# Designing an antibody Fv against a winged helix regulator

The target was a winged helix family transcriptional regulator from Burkholderiales.

Target sequence: MTDGALKVDFENQRVTVDGRPVDLTPLEWRVVERLAHESGRAVARSEIAQLIGGDAGAASDNAVAVHLYNLRRKLGRHAIETIRGRGFRIRL

Starting heavy (HC) and light (LC) chains, each numbered sequentially: VH: EVQLVQSGAEVKKPGESLKISCKGSGYSFSKYYIGWVRQMPGKGLEWMGIIDPDTSDTRYSPSFQGQVTISADKSITTAYLQWSSLKASDTAMYYCARILFTDFSMLFELWGQGTLVTVSS VL: DIVMTQTPLSSPVTLGQPASISCRSSQSLREEDNVYSLSWLQQRPGQPPRLLIYEASNRASGVPDRFSGSGAGTDFTLKISRVEAEDVGVYYCMQTYDFPITFGGGTKVEIK

Folding the sequences together gives this model.
């Protein structure tokens, strides 16, 4: 579930859970990287939308939701907290 | 009007190929996943798989992995379900559904009318 | 795979009377903040499924308030407070907690 140690390796762009590598898409990595840089602080939903959308502009609410759904399955359901009124925070 | 319109009923023989379609209209097609659901005659619902029409990223139910191909062409707002070699046991109603994700869930919120596929020798 | 078990298999109901349908999952469907990845679908005779309830208790757009969902963990209930003729059909619970997505076996509601 979520008992595993989540570790982020920025230099090698890798994530492990309980020492096991987790396959992330490039956009999933960008989201995790951003959340991990702000460890302990919430990242706004609108900022996640901009990361996912890139040059095309902010991604839709559904696209953000898809990434959160998938990341919670890959990293653990409690790895990414929803902070009401603020956004999302990763638990490292 | 927001809708999913599926291709018409099919009558086929075992061993034949088939590709059925699900056309979305009235909304931004590439922003929603499409799911496929089988209903065998007189039976319940079975999830077959989902696709992101924007990237073609696809997830199959283990029961259908290797048995069907799910694809999409976002330029004509259409998703497809395809068999290379039909079996009599493929006789069923096939539904497509538009999927809205919440942060936690998938909502199969809009359904096509269904495509009846009959495979008989 | 998460197994979804519905009871009863058939629910004959007098018009205007309540109906109650149970769904039990083989493991908890609890997400963060007591959100449950459980939906209820209605399939009227000869029609495609229709989303009624999502996340256990939220009515989908256009669904009458005589439909309500409740439950937590592994036990979920769909209630129809006053059954109308148009409510005849088969009702399915559906989990989107884990892949593969799975459905209950269905409950047929019919007028007696």
């Amino acid at each position: 579930m979520t008992d595993g140690a989540l570790k982020v390796d920025f230099e090698n762009q890798r994530v492990t859970v309980d020492g096991r590598p987790v396959d992330l898409t490039p956009l999933e990595w960008r989201v995790v990287e951003r959340l991990a840089h702000e460890s302990g602080r919430a990242v706004a939903r609108s900022e996640i939308a901009q990361l996912i959308g890139g040059d095309a502009g902010a991604a839709s609410d559904n696209a953000v939701a898809v990434h959160l759904y998938n990341l919670r399955r890959k990293l653990g359901r409690h790895a990414i907290e929803t902070i009401r009124g603020r956004g999302f925070r990763i638990r490292l | 009007e927001v809708q999913l319109v599926q291709s018409g009923a099919e009558v086929k023989k075992p061993g034949e190929s088939l590709k059925i379609s699900c056309k979305g209209s009235g909304y931004s097609f590439s922003k929603y996943y499409i799911g496929w659901v089988r209903q065998m005659p007189g039976k319940g619902l079975e999830w077959m798989g989902i696709i992101d029409p924007d990237t073609s990223d696809t997830r199959y139910s283990p029961s259908f992995q290797g048995q069907v191909t799910i694809s999409a062409d976002k330029s004509i707002t259409t998703a497809y379900l395809q068999w290379s070699s039909l079996k009599a046991s493929d006789t069923a109603m096939y539904y497509c559904a538009r999927i809205l994700f919440t942060d936690f869930s998938m909502l199969f919120e809009l359904w096509g009318q269904g495509t009846l596929v009959t495979v008989s020798s | 795979d998460i197994v979804m078990t519905q009871t009863p298999l058939s629910s004959p109901v007098t018009l205007g009377q309540p109906a109650s349908i149970s769904c039990r999952s083989s493991q908890s469907l609890r997400e963060e903040d007591n959100v449950y990845s459980l939906s209820w679908l209605q399939q009227r005779p000869g029609q495609p499924p229709r989303l009624l309830i999502y996340e256990a208790s939220n009515r989908a757009s256009g669904v009458p308030d005589r439909f309500s969902g409740s439950g937590a963990g592994t036990d979920f209930t769909l209630k129809i407070s006053r059954v109308e003729a148009e409510d005849v059909g088969v009702y399915y619970c559906m989990q989107t907690y884990d892949f593969p997505i799975t459905f209950g076996g269905g409950t047929k509601v019919e007028i007696k």

All structures were predicted, and the effect of each substitution was judged from the modelled interface rather than measured.

## The heavy-chain loops and their light-chain neighbours

The first variant combined HC Lys31→Arg, Asp103→Trp and Phe104→Asp, and was predicted to weaken binding relative to the starting design. HC Trp103 spread across target Arg45, Asp61, Val64, Ala65, Leu68 and Phe88, but gave up the aspartate's salt bridge to Arg45. HC Asp104 replaced packing against target Arg72 with a salt bridge, while HC Arg31 kept the backbone hydrogen bond to target Asn62. The new contacts may not have repaid those lost. The starting design remained the incumbent, or best so far.

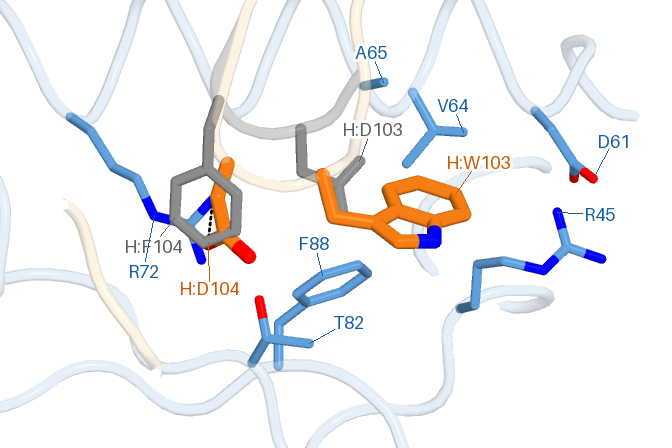
HC Asp103→Trp and Phe104→Asp, with old side chains in gray, new ones in orange, and target residues including Arg45, Arg72 and Phe88 in blue. Dashes in these pictures mark polar contacts in a single prediction; the discussion ignores those that don't recur across predictions.

HC Lys31→Thr and Thr102→Arg with LC Glu31→Leu were computed to be unfavorable. Leucine could not reproduce the glutamate's salt bridges to target Arg73 and Arg77, and HC Arg102 only grazed target Tyr69. HC Thr31 preserved the backbone bond to target Asn62. Removing an acid beside those arginines was a plausible cost, although it was not tested alone.

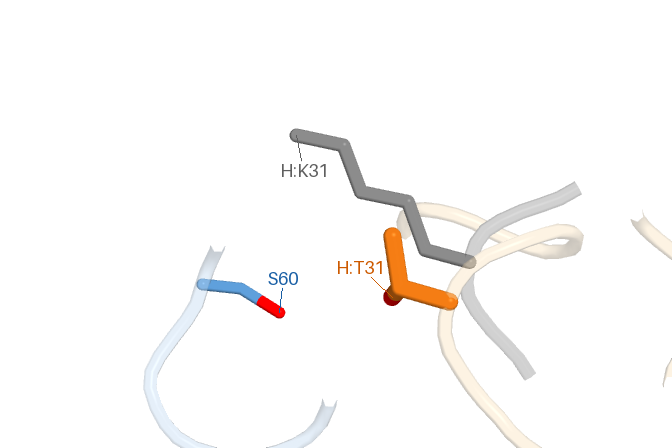
HC Lys31→Thr beside target Ser60.

HC Lys31→Glu with LC Ala60→Phe and Phe99→Leu was predicted to stabilize the complex, and this variant became the incumbent. HC Glu31 retained the backbone bond to target Asn62, against which HC Tyr32 now rested. LC position 60 had no consistent target contact before or after, and LC Leu99 largely gave up the phenylalanine's packing against target Tyr69. Contacts with target Leu68 and Arg73 were also lost, so the interface offered no clear explanation for the gain.

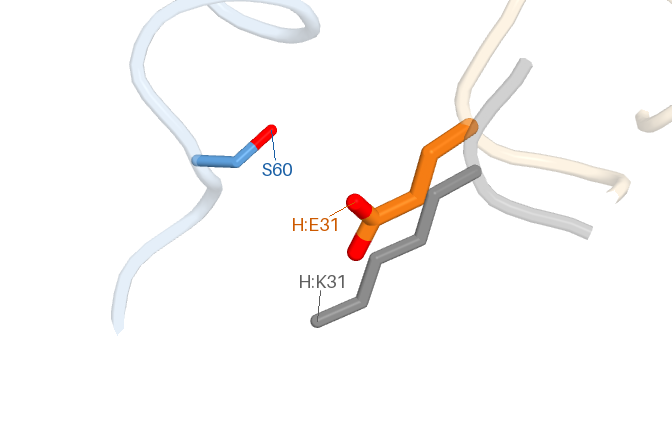
HC Lys31→Glu beside target Ser60.

On its own, HC Tyr32→Gln was predicted to be harmful. The tyrosine had lain against target Asn62, whereas glutamine scarcely reached it. A broad, rigid ring probably supported the asparagine better than a flexible side chain could.

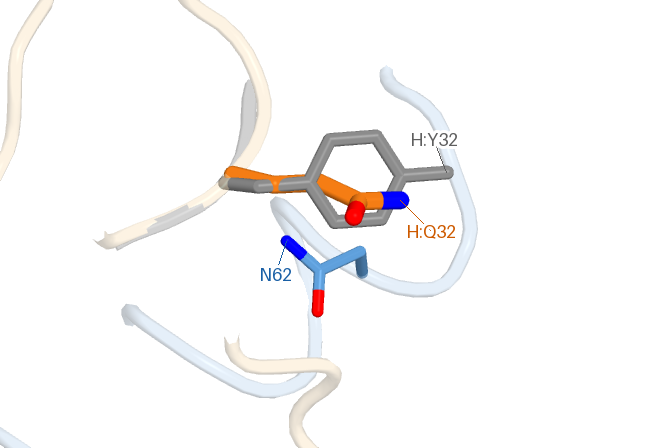
HC Tyr32→Gln with target Asn62.

A variant carrying HC Phe101→Tyr, HC Met106→Val and LC Tyr97→Ser was predicted to destabilize the complex greatly. HC Tyr101 still covered target Ala65, Val66 and Tyr69 but lost the backbone hydrogen bond to Asn62, and HC Val106 stayed against target Tyr69. LC Ser97 hydrogen-bonded to target Arg77 without packing against it, and the salt bridge from LC Asp98 to that arginine disappeared. Disruption at either Asn62 or Arg77 of the target could have contributed.

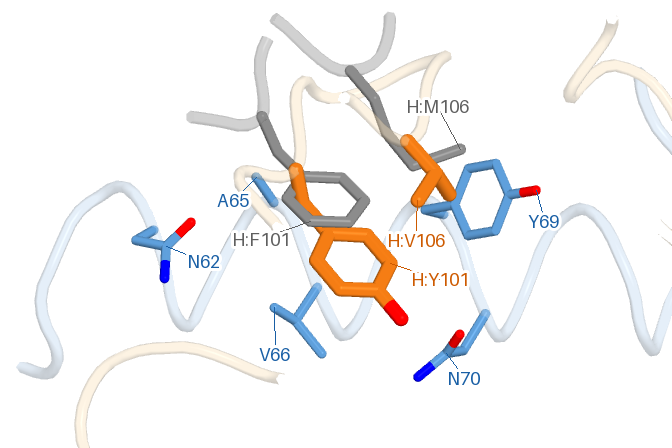
HC Phe101→Tyr and Met106→Val with target Asn62, Ala65, Val66, Tyr69 and Asn70.

## CDR-H2, CDR-L1 and the surrounding contacts

HC Asp54→Ser was computed to be unfavorable. Neither residue made a lasting contact with the target, and the only change elsewhere was new packing of HC Asp103 against target Phe88. The contacts did not explain this result.

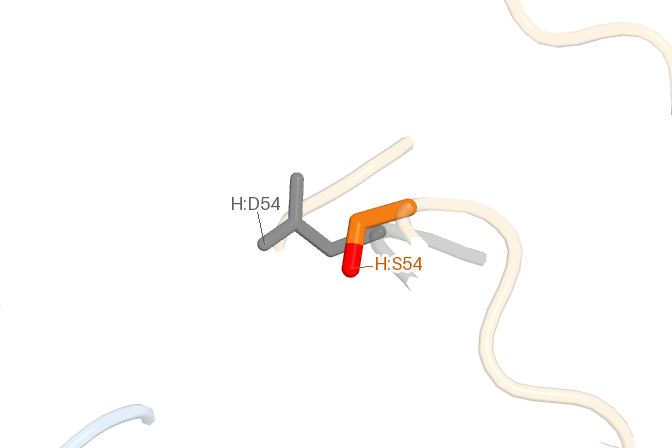
HC Asp54→Ser, with no target residue near enough to draw.

Together, HC Tyr33→Thr, LC Glu32→Arg and LC Tyr97→Leu were predicted to weaken binding severely. The variant could not be placed reliably on the target, so only the old contacts could be interpreted. HC Tyr33 had packed against target Val66 and hydrogen-bonded to Asn70, LC Tyr97 had held target Arg77, and LC Glu32 had brushed target His78 and Thr82. Losing both rings while adding positive charge near an arginine-rich surface may have imposed several costs at once.

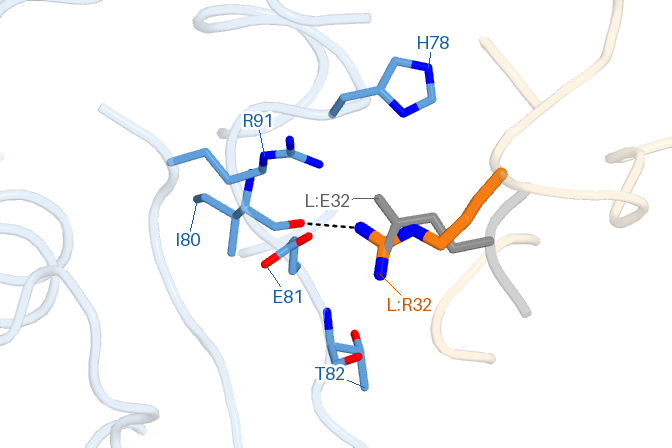
LC Glu32→Arg with target His78, Ile80, Glu81, Thr82 and Arg91.

The combination of HC Tyr32→Asn, HC Phe101→Ile and LC Glu31→Gln was predicted to be very harmful, and no dependable arrangement of the complex emerged. In the incumbent, the two rings had covered target Asn62, Ala65, Val66 and Tyr69, and the glutamate had paired with target Arg77. Smaller side chains and a neutral amide presumably served those roles poorly.

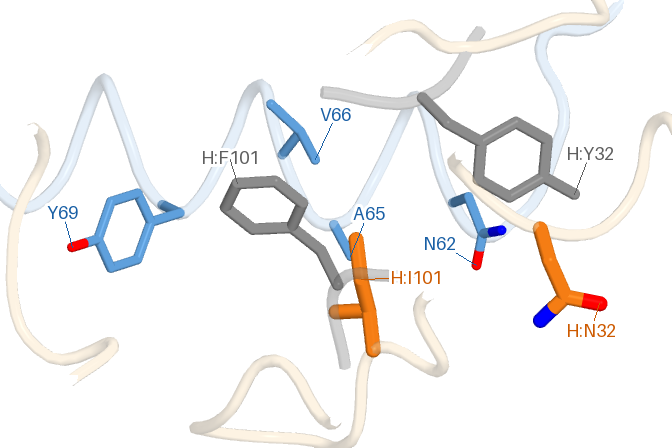
HC Phe101→Ile and Tyr32→Asn with target Asn62, Ala65, Val66 and Tyr69.

HC Thr55→Asn with LC Glu32→Gln and Val35→Ile was predicted to strengthen binding, and all three substitutions were carried forward. Where the glutamate had made only glancing contact, LC Gln32 hydrogen-bonded to the backbone of target Thr82. An amide can donate a hydrogen bond, which a carboxylate cannot. HC Asp103 also gained packing against target Leu68 and Phe88. HC Asn55 and LC Ile35 had no persistent target contacts, making the glutamine the likeliest contributor, though an unproven one.

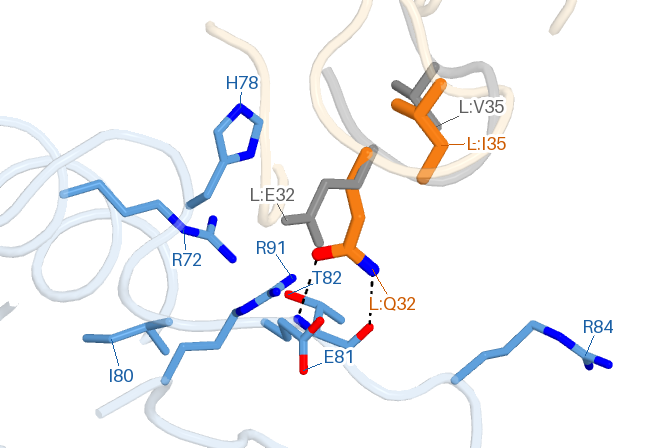
LC Glu32→Gln and Val35→Ile with target residues including Glu81, Thr82 and Arg84.

The variant with HC Glu31→Asp, Leu100→Phe and Asp103→Lys was computed to be highly unfavorable, and its position on the target was uncertain. HC Glu31 and Leu100 had both contacted target Asn62, while HC Asp103 had paired with target Arg45. Lysine would turn that attraction into repulsion, a reasonable explanation that could not be separated from the other changes.

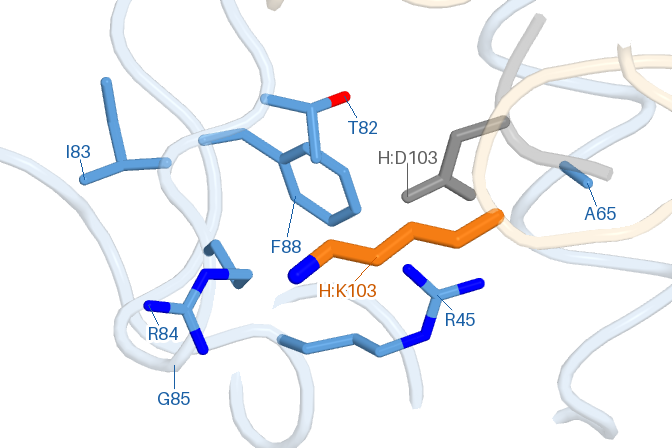
HC Asp103→Lys, laid onto the incumbent's pose, with target residues including Arg45, Thr82 and Phe88.

LC Gln32→Arg alone was predicted to weaken binding sharply. The hydrogen bond to the target Thr82 backbone survived, but HC Asp103 lost its packing against target Leu68, Thr82 and Phe88. A longer, positive side chain near target Arg72 may have unsettled this shared patch. Keeping a residue's own contact did not protect those of its neighbours.

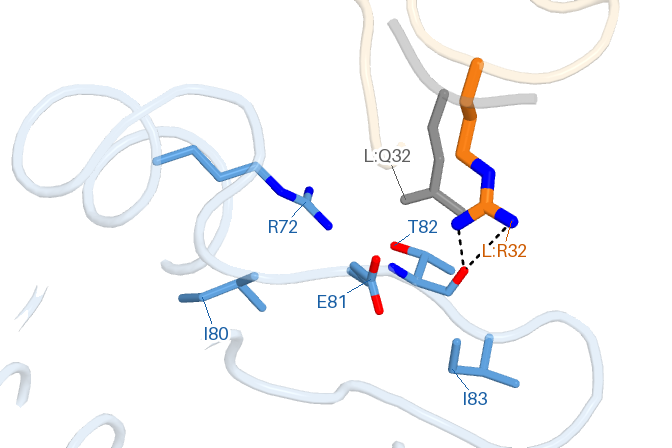
LC Gln32→Arg with target residues including Arg72, Glu81 and Thr82.

HC Asp52→Asn was predicted to be helpful and gave the new incumbent. Neither residue engaged the target consistently, yet HC Asp57 gained a salt bridge to target Arg73, HC Tyr33 a hydrogen bond to target Asn70, and HC Asp103 a hydrogen bond to target Thr82. The benefit appeared indirect: removing a charge from an acidic loop, with little change in shape, perhaps let it settle differently.

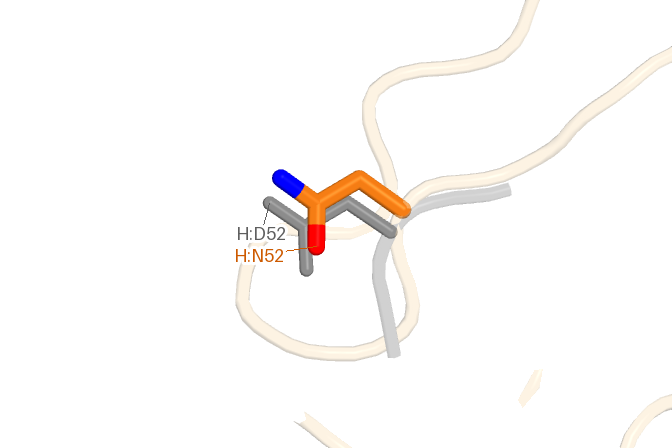
HC Asp52→Asn, with no target residue close enough to show.

## The sites around target Arg45 and Arg77

HC Asp103→Tyr was predicted to destabilize the complex. The ring added packing against target Val64 and Ala65, but the salt bridge to Arg45 and the hydrogen bond to Thr82 were lost, and HC Phe104 no longer rested against target Arg72. Along with the earlier tryptophan and lysine variants, this suggested that a compact acid was worth more here than extra surface.

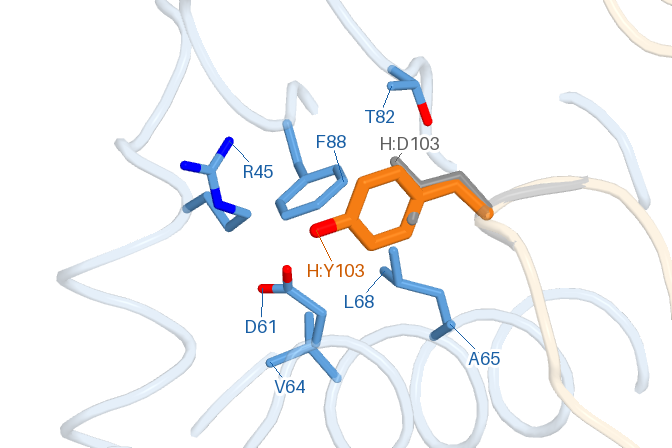
HC Asp103→Tyr with target residues including Arg45, Val64, Ala65 and Thr82.

LC Tyr97→Phe was predicted to be harmless but brought no clear gain, so the incumbent kept its tyrosine. Phenylalanine preserved the packing and the backbone hydrogen bond to target Arg77, losing only the side-chain hydrogen bond. The hydroxyl therefore seemed dispensable.

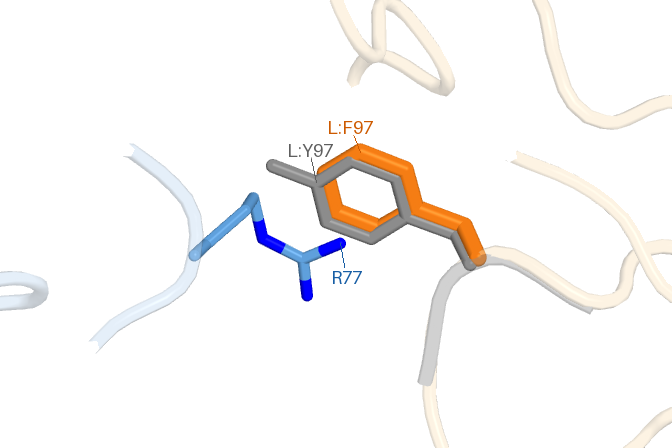
LC Tyr97→Phe with target Arg77.

LC Tyr97→Val was computed to be strongly unfavorable. Valine still touched target Arg77 but lost the hydrogen bonds to it. CDR-L1 formed new backbone bonds to target Arg77 and His78, while HC Asp57 lost its salt bridge to target Arg73 and HC Asp103 lost its packing with target Leu68 and its bond to Thr82. A flat ring along the arginine may have kept the whole Fv aligned, consistent with the phenylalanine, serine and leucine variants.

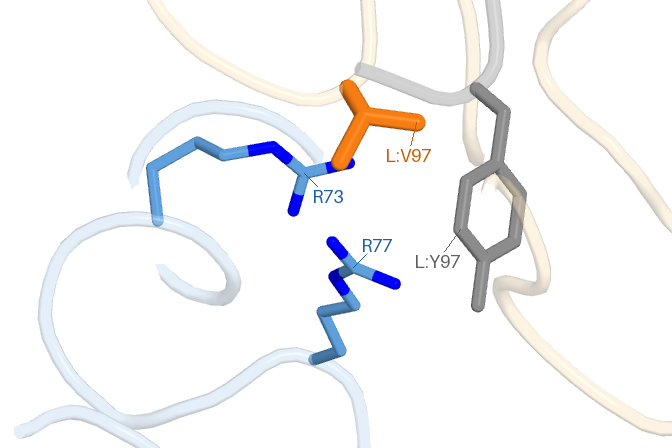
LC Tyr97→Val with target Arg73 and Arg77.

## The interface as a whole

The best design carried HC Lys31→Glu, Asp52→Asn and Thr55→Asn with LC Glu32→Gln, Val35→Ile, Ala60→Phe and Phe99→Leu. Together these were predicted to strengthen binding greatly over the start, with a confidently modelled interface.

Final sequences: VH: EVQLVQSGAEVKKPGESLKISCKGSGYSFSEYYIGWVRQMPGKGLEWMGIINPDNSDTRYSPSFQGQVTISADKSITTAYLQWSSLKASDTAMYYCARILFTDFSMLFELWGQGTLVTVSS VL: DIVMTQTPLSSPVTLGQPASISCRSSQSLREQDNIYSLSWLQQRPGQPPRLLIYEASNRFSGVPDRFSGSGAGTDFTLKISRVEAEDVGVYYCMQTYDLPITFGGGTKVEIK

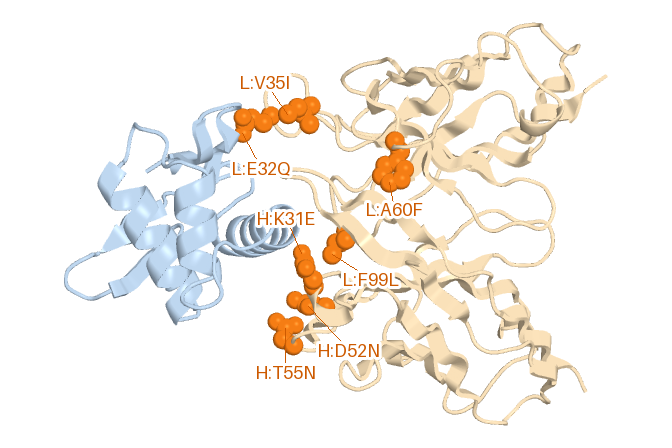
The final complex, with the target in pale blue, the binder in pale orange and side chains that differ from the start as orange spheres.

The predictions favored a binder that met the target's arginines with well-placed acids: HC Asp103 at Arg45, HC Asp57 at Arg73, and LC Glu31 and Asp98 at Arg77. They also favored an aromatic ring at LC 97, whether tyrosine or phenylalanine. Along the target helix from Asn62 to Asn70, the preferred design used aromatic and hydrophobic residues at HC 32, 33, 100, 101 and 106, although only HC Tyr32 was tested alone.

More negative charge was not always better, since the preferred design had neutral amides at LC 32 and HC 52 while keeping HC Asp54. The predictions argued most directly against arginine at LC 32, replacing HC Asp103 with a bulky residue, and removing the ring at HC 32 or LC 97.